Scientist: The target is a DUF1801 domain-containing protein from Paracoccaceae.

Its sequence: MSPRMPDAVAAAFAAFPDTAHARLDRARALIFALAEETGTGPLTETLKWGEPAYLTERTKSGTTIRLGLVSGAPAVLFNCQTTLVDSFRTDLPDVFQYSGNRALLLPYDPDEQALSLCLSRALTYHRGKRRI

The starting 84-residue minibinder: SRSLAAQMRGLDAAGFREVHRQILRQYAFDTRRARRVKKKKAVQLFLLADQLALASGRRRRRALRRQIRRVLREADRELRRLQQ

Backbone model:
């Protein structure tokens, strides 16, 4: 069960196109479920650049995940200075479309195991980086 | 195969990722069915390998290694079948 959304974040979700809601809502639910499973919570849910953002402020284990649009399509956004999207291209080249160093585009009916892998990497980014 | 099983004894996550790369090099053919198998097995492998890299506890690590070996054996078997 996902936590209650802060009002400002709820407003940002409500502003997304209707066609994007299901995918972005599901991505949000996975982020919270994975934070529990990986012990990277509690998460801070807030806005960054007007977009829903999920931070591991308590544990400091990961890097910020954002949910938004890229050219009108729903996407998961990552810090462009990380190696995350490069790792997704290397490991999952044909699973998602990726944009720049920062975005994973969400197709209709995405592979949720693959999405969970990507989200888990972001949530544990500093744990994996310290382990070789 | 026995050779693959021998290669997989005692590996950490990085070692399993290397075995996976060797399998992909061995089965480089690019058909629709092969791509589907490669995609499915890669997702399964990397989920487990990431978990193994972060895991503590002897029982959990041993269980993860068993699951990874199964995924890699299945990948080898399925790709070999499709190549023939």
């Amino acid at each position: 069960m996902s936590p209650r959304m802060p009002d400002a974040v709820a407003a940002a979700f409500a502003a997304f196109p209707d066609t994007a809601h299901a995918r972005l809502d599901r991505a949000r639910a996975l982020i919270f479920a994975l934070a529990e499973e990986t012990g990277t919570g509690p998460l801070t849910e807030t806005l960054k650049w007007g977009e829903p953002a999920y931070l591991t402020e308590r544990t400091k284990s990961g890097t910020t995940i954002r949910l938004g649009l890229v050219s009108g399509a729903p996407a998961v956004l990552f810090n462009c200075q990380t190696t995350l999207v490069d790792s997704f291209r290397t490991d999952l080249p044909d699973v998602f479309q990726y944009s720049g160093n920062r975005a994973l585009l969400l197709p209709y009916d995405p592979d949720e195991q693959a999405l969970s892998l990507c989200l888990s990497r972001a949530l544990t980014y500093h744990r994996g980086k310290r382990r070789i | 195969s026995r050779s693959l099983a021998a290669q997989m004894r005692g590996l950490d996550a990085a070692g399993f990722r290397e075995v996976h790369r060797q399998i992909l090099r061995q089965y480089a053919f690019d058909t629709r069915r092969a791509r589907r198998v490669k995609k499915k097995k890669a997702v399964q492998l990397f989920l487990l390998a990431d978990q193994l890299a972060l895991a503590s506890g002897r029982r959990r690590r041993r269980a993860l290694r068993r699951q990874i070996r199964r995924v890699l054996r299945e990948a080898d078997r399925e790709l070999r079948r499709l190549q023939q």

Where do they meet?

Colleague: Mainly the binder's third helix lies across target Asp91, Val95 and a helix bearing Gln113, Ala114, Leu117 and Arg121. All structures and outcomes here come from a prediction model's scoring, with nothing measured.

Scientist: On that third helix, Val43 touches target Gln113 and Ala114, Leu47 touches Gln113 and Leu117, and Asp50 forms a salt bridge with Arg121. What does Val43→Phe/Leu47→Tyr/Asp50→Glu do?

Colleague: It underperforms badly in silico, with no reliable placement. All three side chains grow, so crowding is plausible.

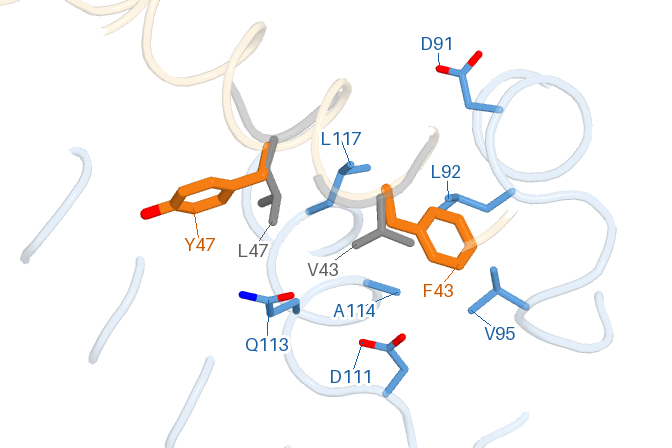
Val43→Phe/Leu47→Tyr overlaid on the parent pose near target Gln113 and Leu117, with old side chains gray, new ones orange and target residues blue. Dashes in these pictures mark polar contacts in a single prediction; only those that persist from model to model count as bonds in the text.

Scientist: Binder Phe46 rests against target Asp91. How about Val43→Ile/Phe46→Leu/Asp50→Asn?

Colleague: The predicted effect is strongly negative, and the pose is uncertain. Losing the ring, the charge or both may be responsible.

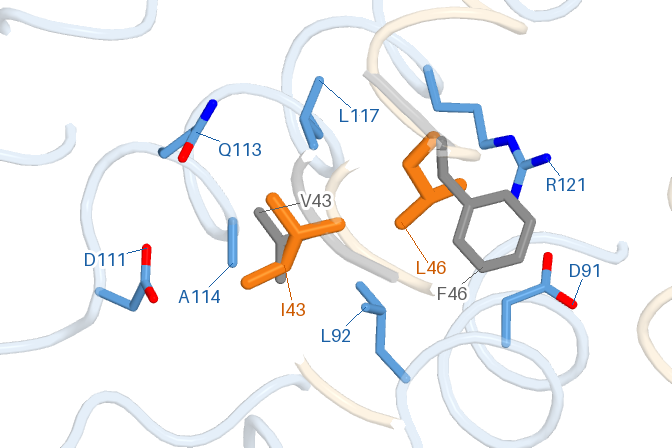
Val43→Ile/Phe46→Leu near target Asp91 and Ala114.

Scientist: And Val43→Ser/Leu47→Asn/Asp50→Tyr, at the three positions facing the target helix?

Colleague: Far inferior by the score, without a dependable pose. Removing two hydrophobic side chains and the acid probably leaves little to anchor it.

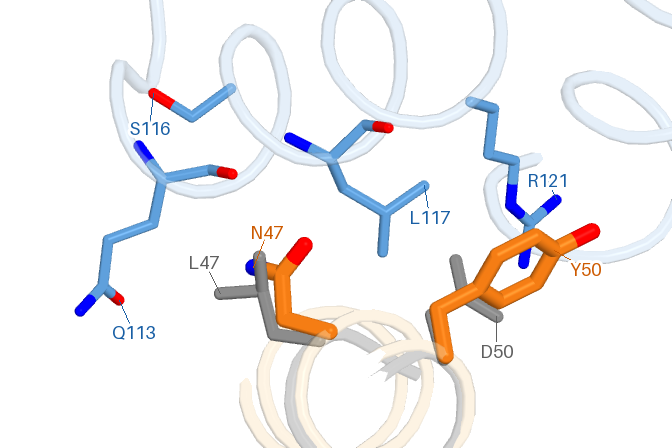
Leu47→Asn/Asp50→Tyr overlaid on the parent pose near target Leu117 and Arg121.

Scientist: Binder Lys39 touches target Val95 and hydrogen-bonds to the Asp94 backbone. What about Lys39→Asn/Phe46→Ile/Leu47→Ile?

Colleague: That mutant is much less likely to bind, by the model, which cannot place it reliably. Branched isoleucines may fit poorly, though the changes aren't separable.

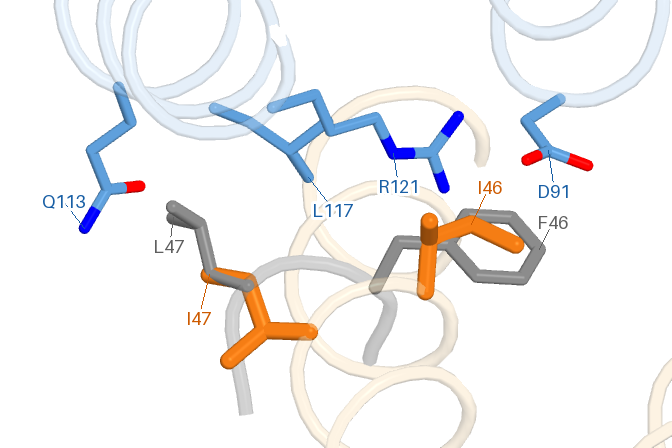
Phe46→Ile/Leu47→Ile near target Asp91 and Leu117.

Scientist: Binder Ala53 hydrogen-bonds through its backbone to target Arg131. How does Val43→Pro/Phe46→Tyr/Ala53→Val fare?

Colleague: The modelled interface deteriorates sharply, leaving no trustworthy pose. Proline may disrupt the contact helix.

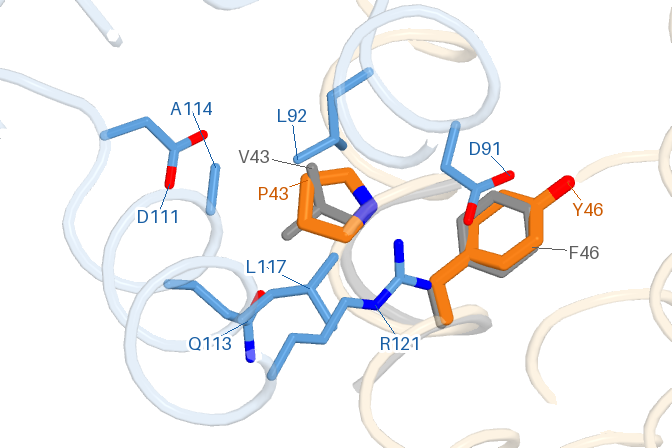
Val43→Pro/Phe46→Tyr near target Asp91 and Gln113.

Scientist: Consider Ala42→Ser/Arg61→Gln. Ala42 grazes target Asp91, while Arg61, in the fourth helix, has no lasting contact.

Colleague: The score is essentially unchanged, so the start remains the parent sequence. Ser42 still grazes Asp91, suggesting a small side chain is tolerated, although binder Arg17 loses its salt bridge to that aspartate.

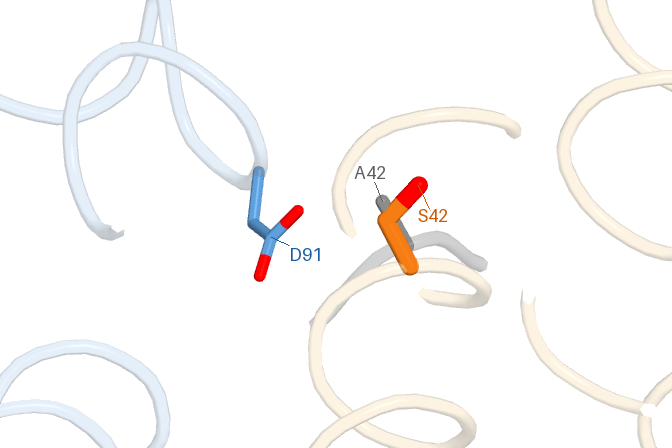
Ala42→Ser beside target Asp91.

Scientist: What of Lys39→Tyr/Leu47→Tyr/Ala53→Thr, where the old residues meet target Asp94, Leu117 and Arg131, respectively?

Colleague: It underperforms in silico. Tyr39 hydrogen-bonds to target Asp111 and Tyr47 to Glu37, but the binder shifts and Thr53 makes no lasting contact. The new bonds apparently don't compensate.

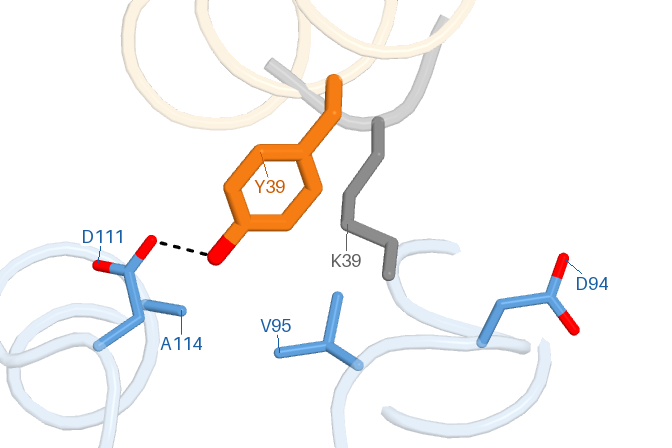
Lys39→Tyr near target Val95 and Asp111.

Scientist: And Lys41→Arg/Leu47→Gly? Lys41 has no regular partner, and Leu47 sits against target Gln113 and Leu117.

Colleague: This mutant is superior by the score and becomes the parent sequence. Arg41 stays unengaged, Gly47 only brushes Leu117, and binder Arg17's salt bridge goes. The contacts don't explain the gain, though less bulk at 47 might ease the fit.

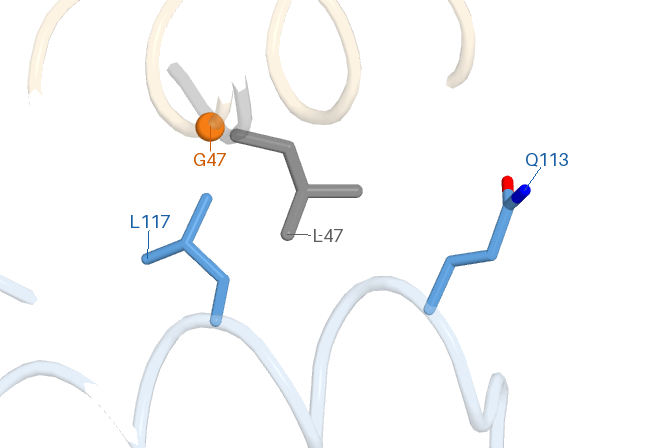
Leu47→Gly beside target Gln113 and Leu117.

Scientist: Ser3→Pro/Leu52→Val/Arg70→Gln alters a loop and the third and fourth helices, at residues without stable target contacts. What happens?

Colleague: The predicted effect is positive, and all three carry forward. None engages the target, but binder Arg17 regains its bridge to target Asp91. The benefit is presumably indirect.

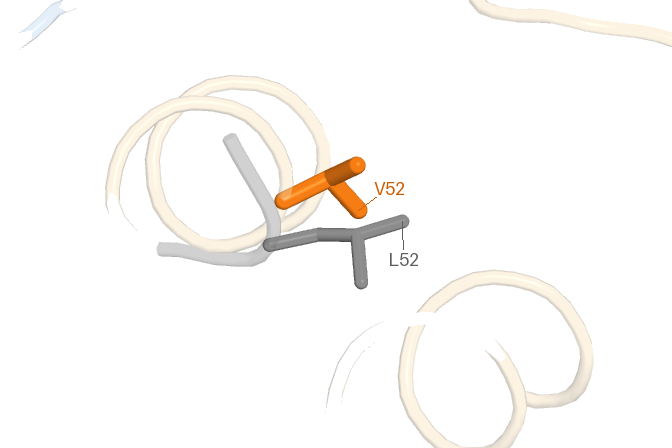
Leu52→Val, with no target residue near enough to draw.

Scientist: What about Val43→Gly/Phe46→Asn, replacing the valine against target Gln113 and Ala114 and the ring against Asp91?

Colleague: It is far inferior by the score, with no settled placement. Lost packing and a more flexible helix are plausible causes.

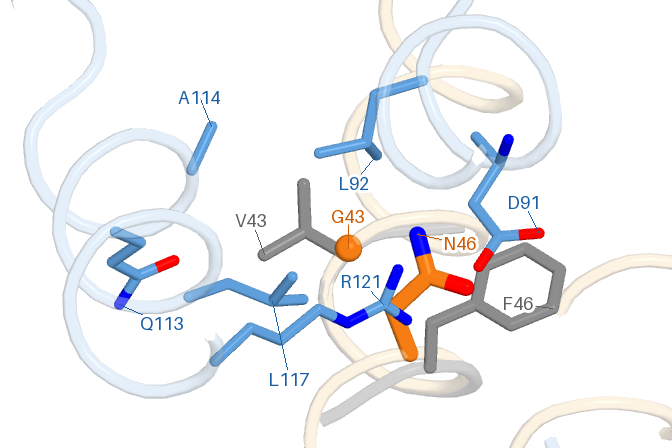
Val43→Gly/Phe46→Asn overlaid on the parent pose near target Asp91 and Ala114.

Scientist: Take Glu18→Arg/Lys39→Arg/Ala42→Ser. Glu18, in the second helix, has no steady partner, Lys39 touches target Val95, and Ala42 skims Asp91 and Leu92.

Colleague: The modelled interface improves, making this the parent sequence. Arg18 remains unengaged, Arg39 keeps Val95, and Ser42 skims Leu92. Elsewhere, the backbones of binder Gly10 and Leu11 hydrogen-bond to target Arg131 and Ile132, respectively, and binder Phe16 meets Ile132. This hold on the target's tail may explain the gain, but no single change can be credited.

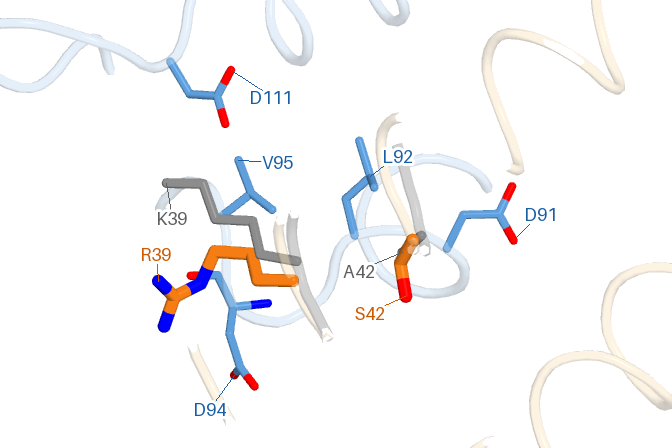
Lys39→Arg/Ala42→Ser near target Leu92 and Val95.

Scientist: Binder Met8, in the first helix, now brushes target Ile132, and Val52 packs against it. What follows from Met8→Gln/Val52→Lys?

Colleague: A large negative predicted effect. Both contacts vanish, the binder moves, and its Gly10 and Leu11 bonds break, despite a new bridge from Asp50 to target Arg130. Ile132 probably needs nonpolar neighbours.

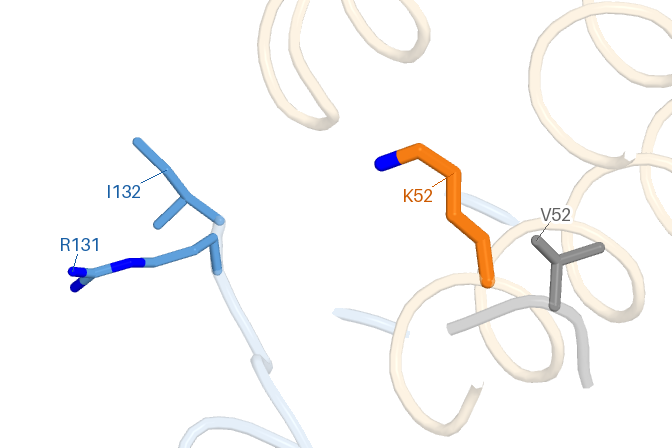
Val52→Lys near target Arg131 and Ile132.

Scientist: And Arg39→Tyr/Val52→Ser/Leu54→Lys? The first two touch target Val95 and Ile132, and Leu54 lies against Thr124, Arg127 and Lys129.

Colleague: It underperforms heavily in silico. In a shifted pose, Tyr39 bonds to target Asp111, but Ser52 disengages, Lys54 only grazes Thr124, and the hold on the tail is lost. Lysine likely suits that positively charged stretch poorly.

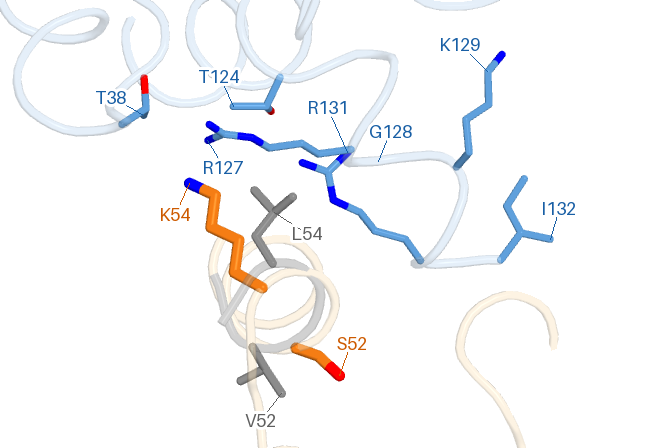
Val52→Ser/Leu54→Lys near target Thr124, Arg127, Lys129 and Ile132.

Scientist: How about Leu11→Lys/Phe46→Tyr, at the loop residue bonded to target Ile132 and the ring on Asp91?

Colleague: Binding is much less likely, by the model. Tyr46 keeps Asp91, but the binder shifts and its residues 10, 11 and 16 release the tail. Lysine may unsettle the loop, though tyrosine could contribute.

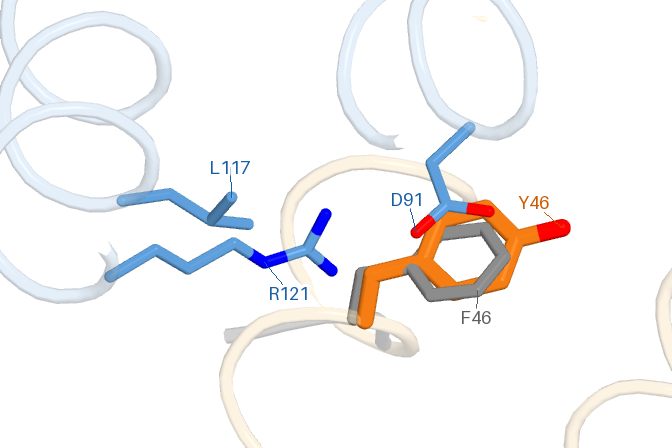
Phe46→Tyr near target Asp91, Leu117 and Arg121.

Scientist: Binder Asp12 lightly touches target Arg131 and Ile132, Gln44 grazes Gln113, and Ala49 sits against Ile132. What does Asp12→Ser/Gln44→Met/Ala49→Ser give?

Colleague: The modelled interface deteriorates greatly. All three lose contact, the pose moves, and the tail comes loose again. A hydroxyl at 49 may spoil the nonpolar seat for Ile132.

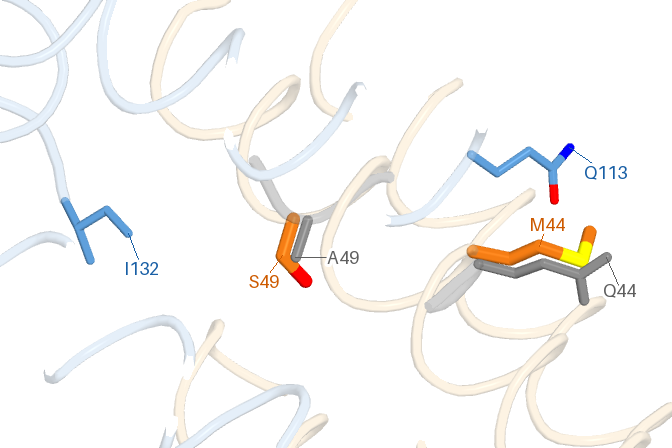
Gln44→Met/Ala49→Ser near target Gln113 and Ile132.

Scientist: And Arg39→Leu/Asp50→Lys, replacing the partners of target Val95 and Arg121?

Colleague: Far inferior by the score, with no credible pose. Lys50 would face Arg121 with a like charge, probably turning attraction into repulsion.

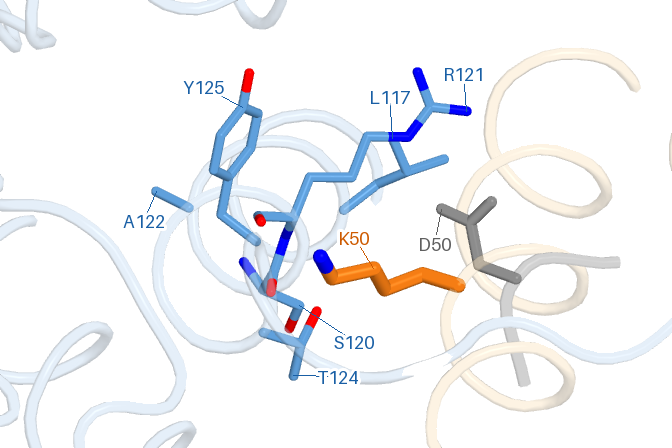
Asp50→Lys overlaid on the parent pose near target Arg121 and Thr124.

Scientist: Which design is best overall?

Colleague: The one carrying Ser3→Pro/Glu18→Arg/Lys39→Arg/Lys41→Arg/Ala42→Ser/Leu47→Gly/Leu52→Val/Arg70→Gln. It far outperforms the start in silico, with a confidently predicted interface.

Its sequence: SRPLAAQMRGLDAAGFRRVHRQILRQYAFDTRRARRVKRKRSVQLFGLADQVALASGRRRRRALRRQIRQVLREADRELRRLQQ

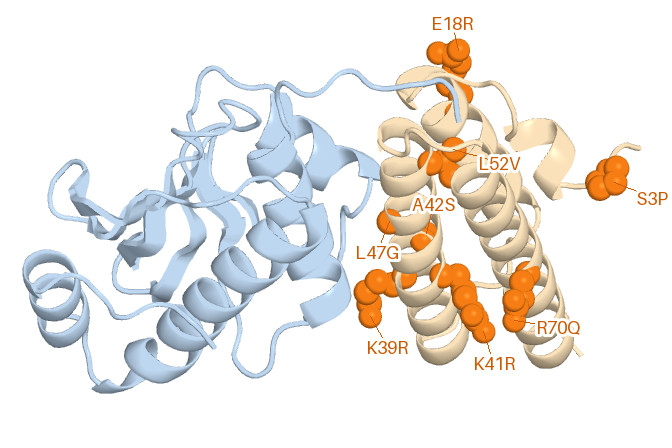
The final complex, with the target pale blue, the binder pale orange and side chains that differ from the start as orange spheres.

Scientist: So what does this target want from a binder?

Colleague: Along the third helix, the predictions favor compact, nonpolar Val43 against target Leu92, Gln113 and Ala114, aromatic Phe46 on Asp91, acidic Asp50 paired with Arg121, and hydrophobic Leu54 against Thr124, Arg127 and Lys129. Binder Arg17 adds a salt bridge to target Asp91, a long basic side chain at 39 lies on Val95, and glycine suffices at 47.

They also favor holding the target's tail, with nonpolar binder Phe16, Ala49 and Val52 around Ile132, and backbone hydrogen bonds from binder Gly10 and Leu11.

They disfavor replacing binder Val43, Phe46 or Asp50, putting polar side chains at 49 or 52, and pointing lysines at the target's basic residues. Every mutant combines changes, so these preferences for single positions remain inferences.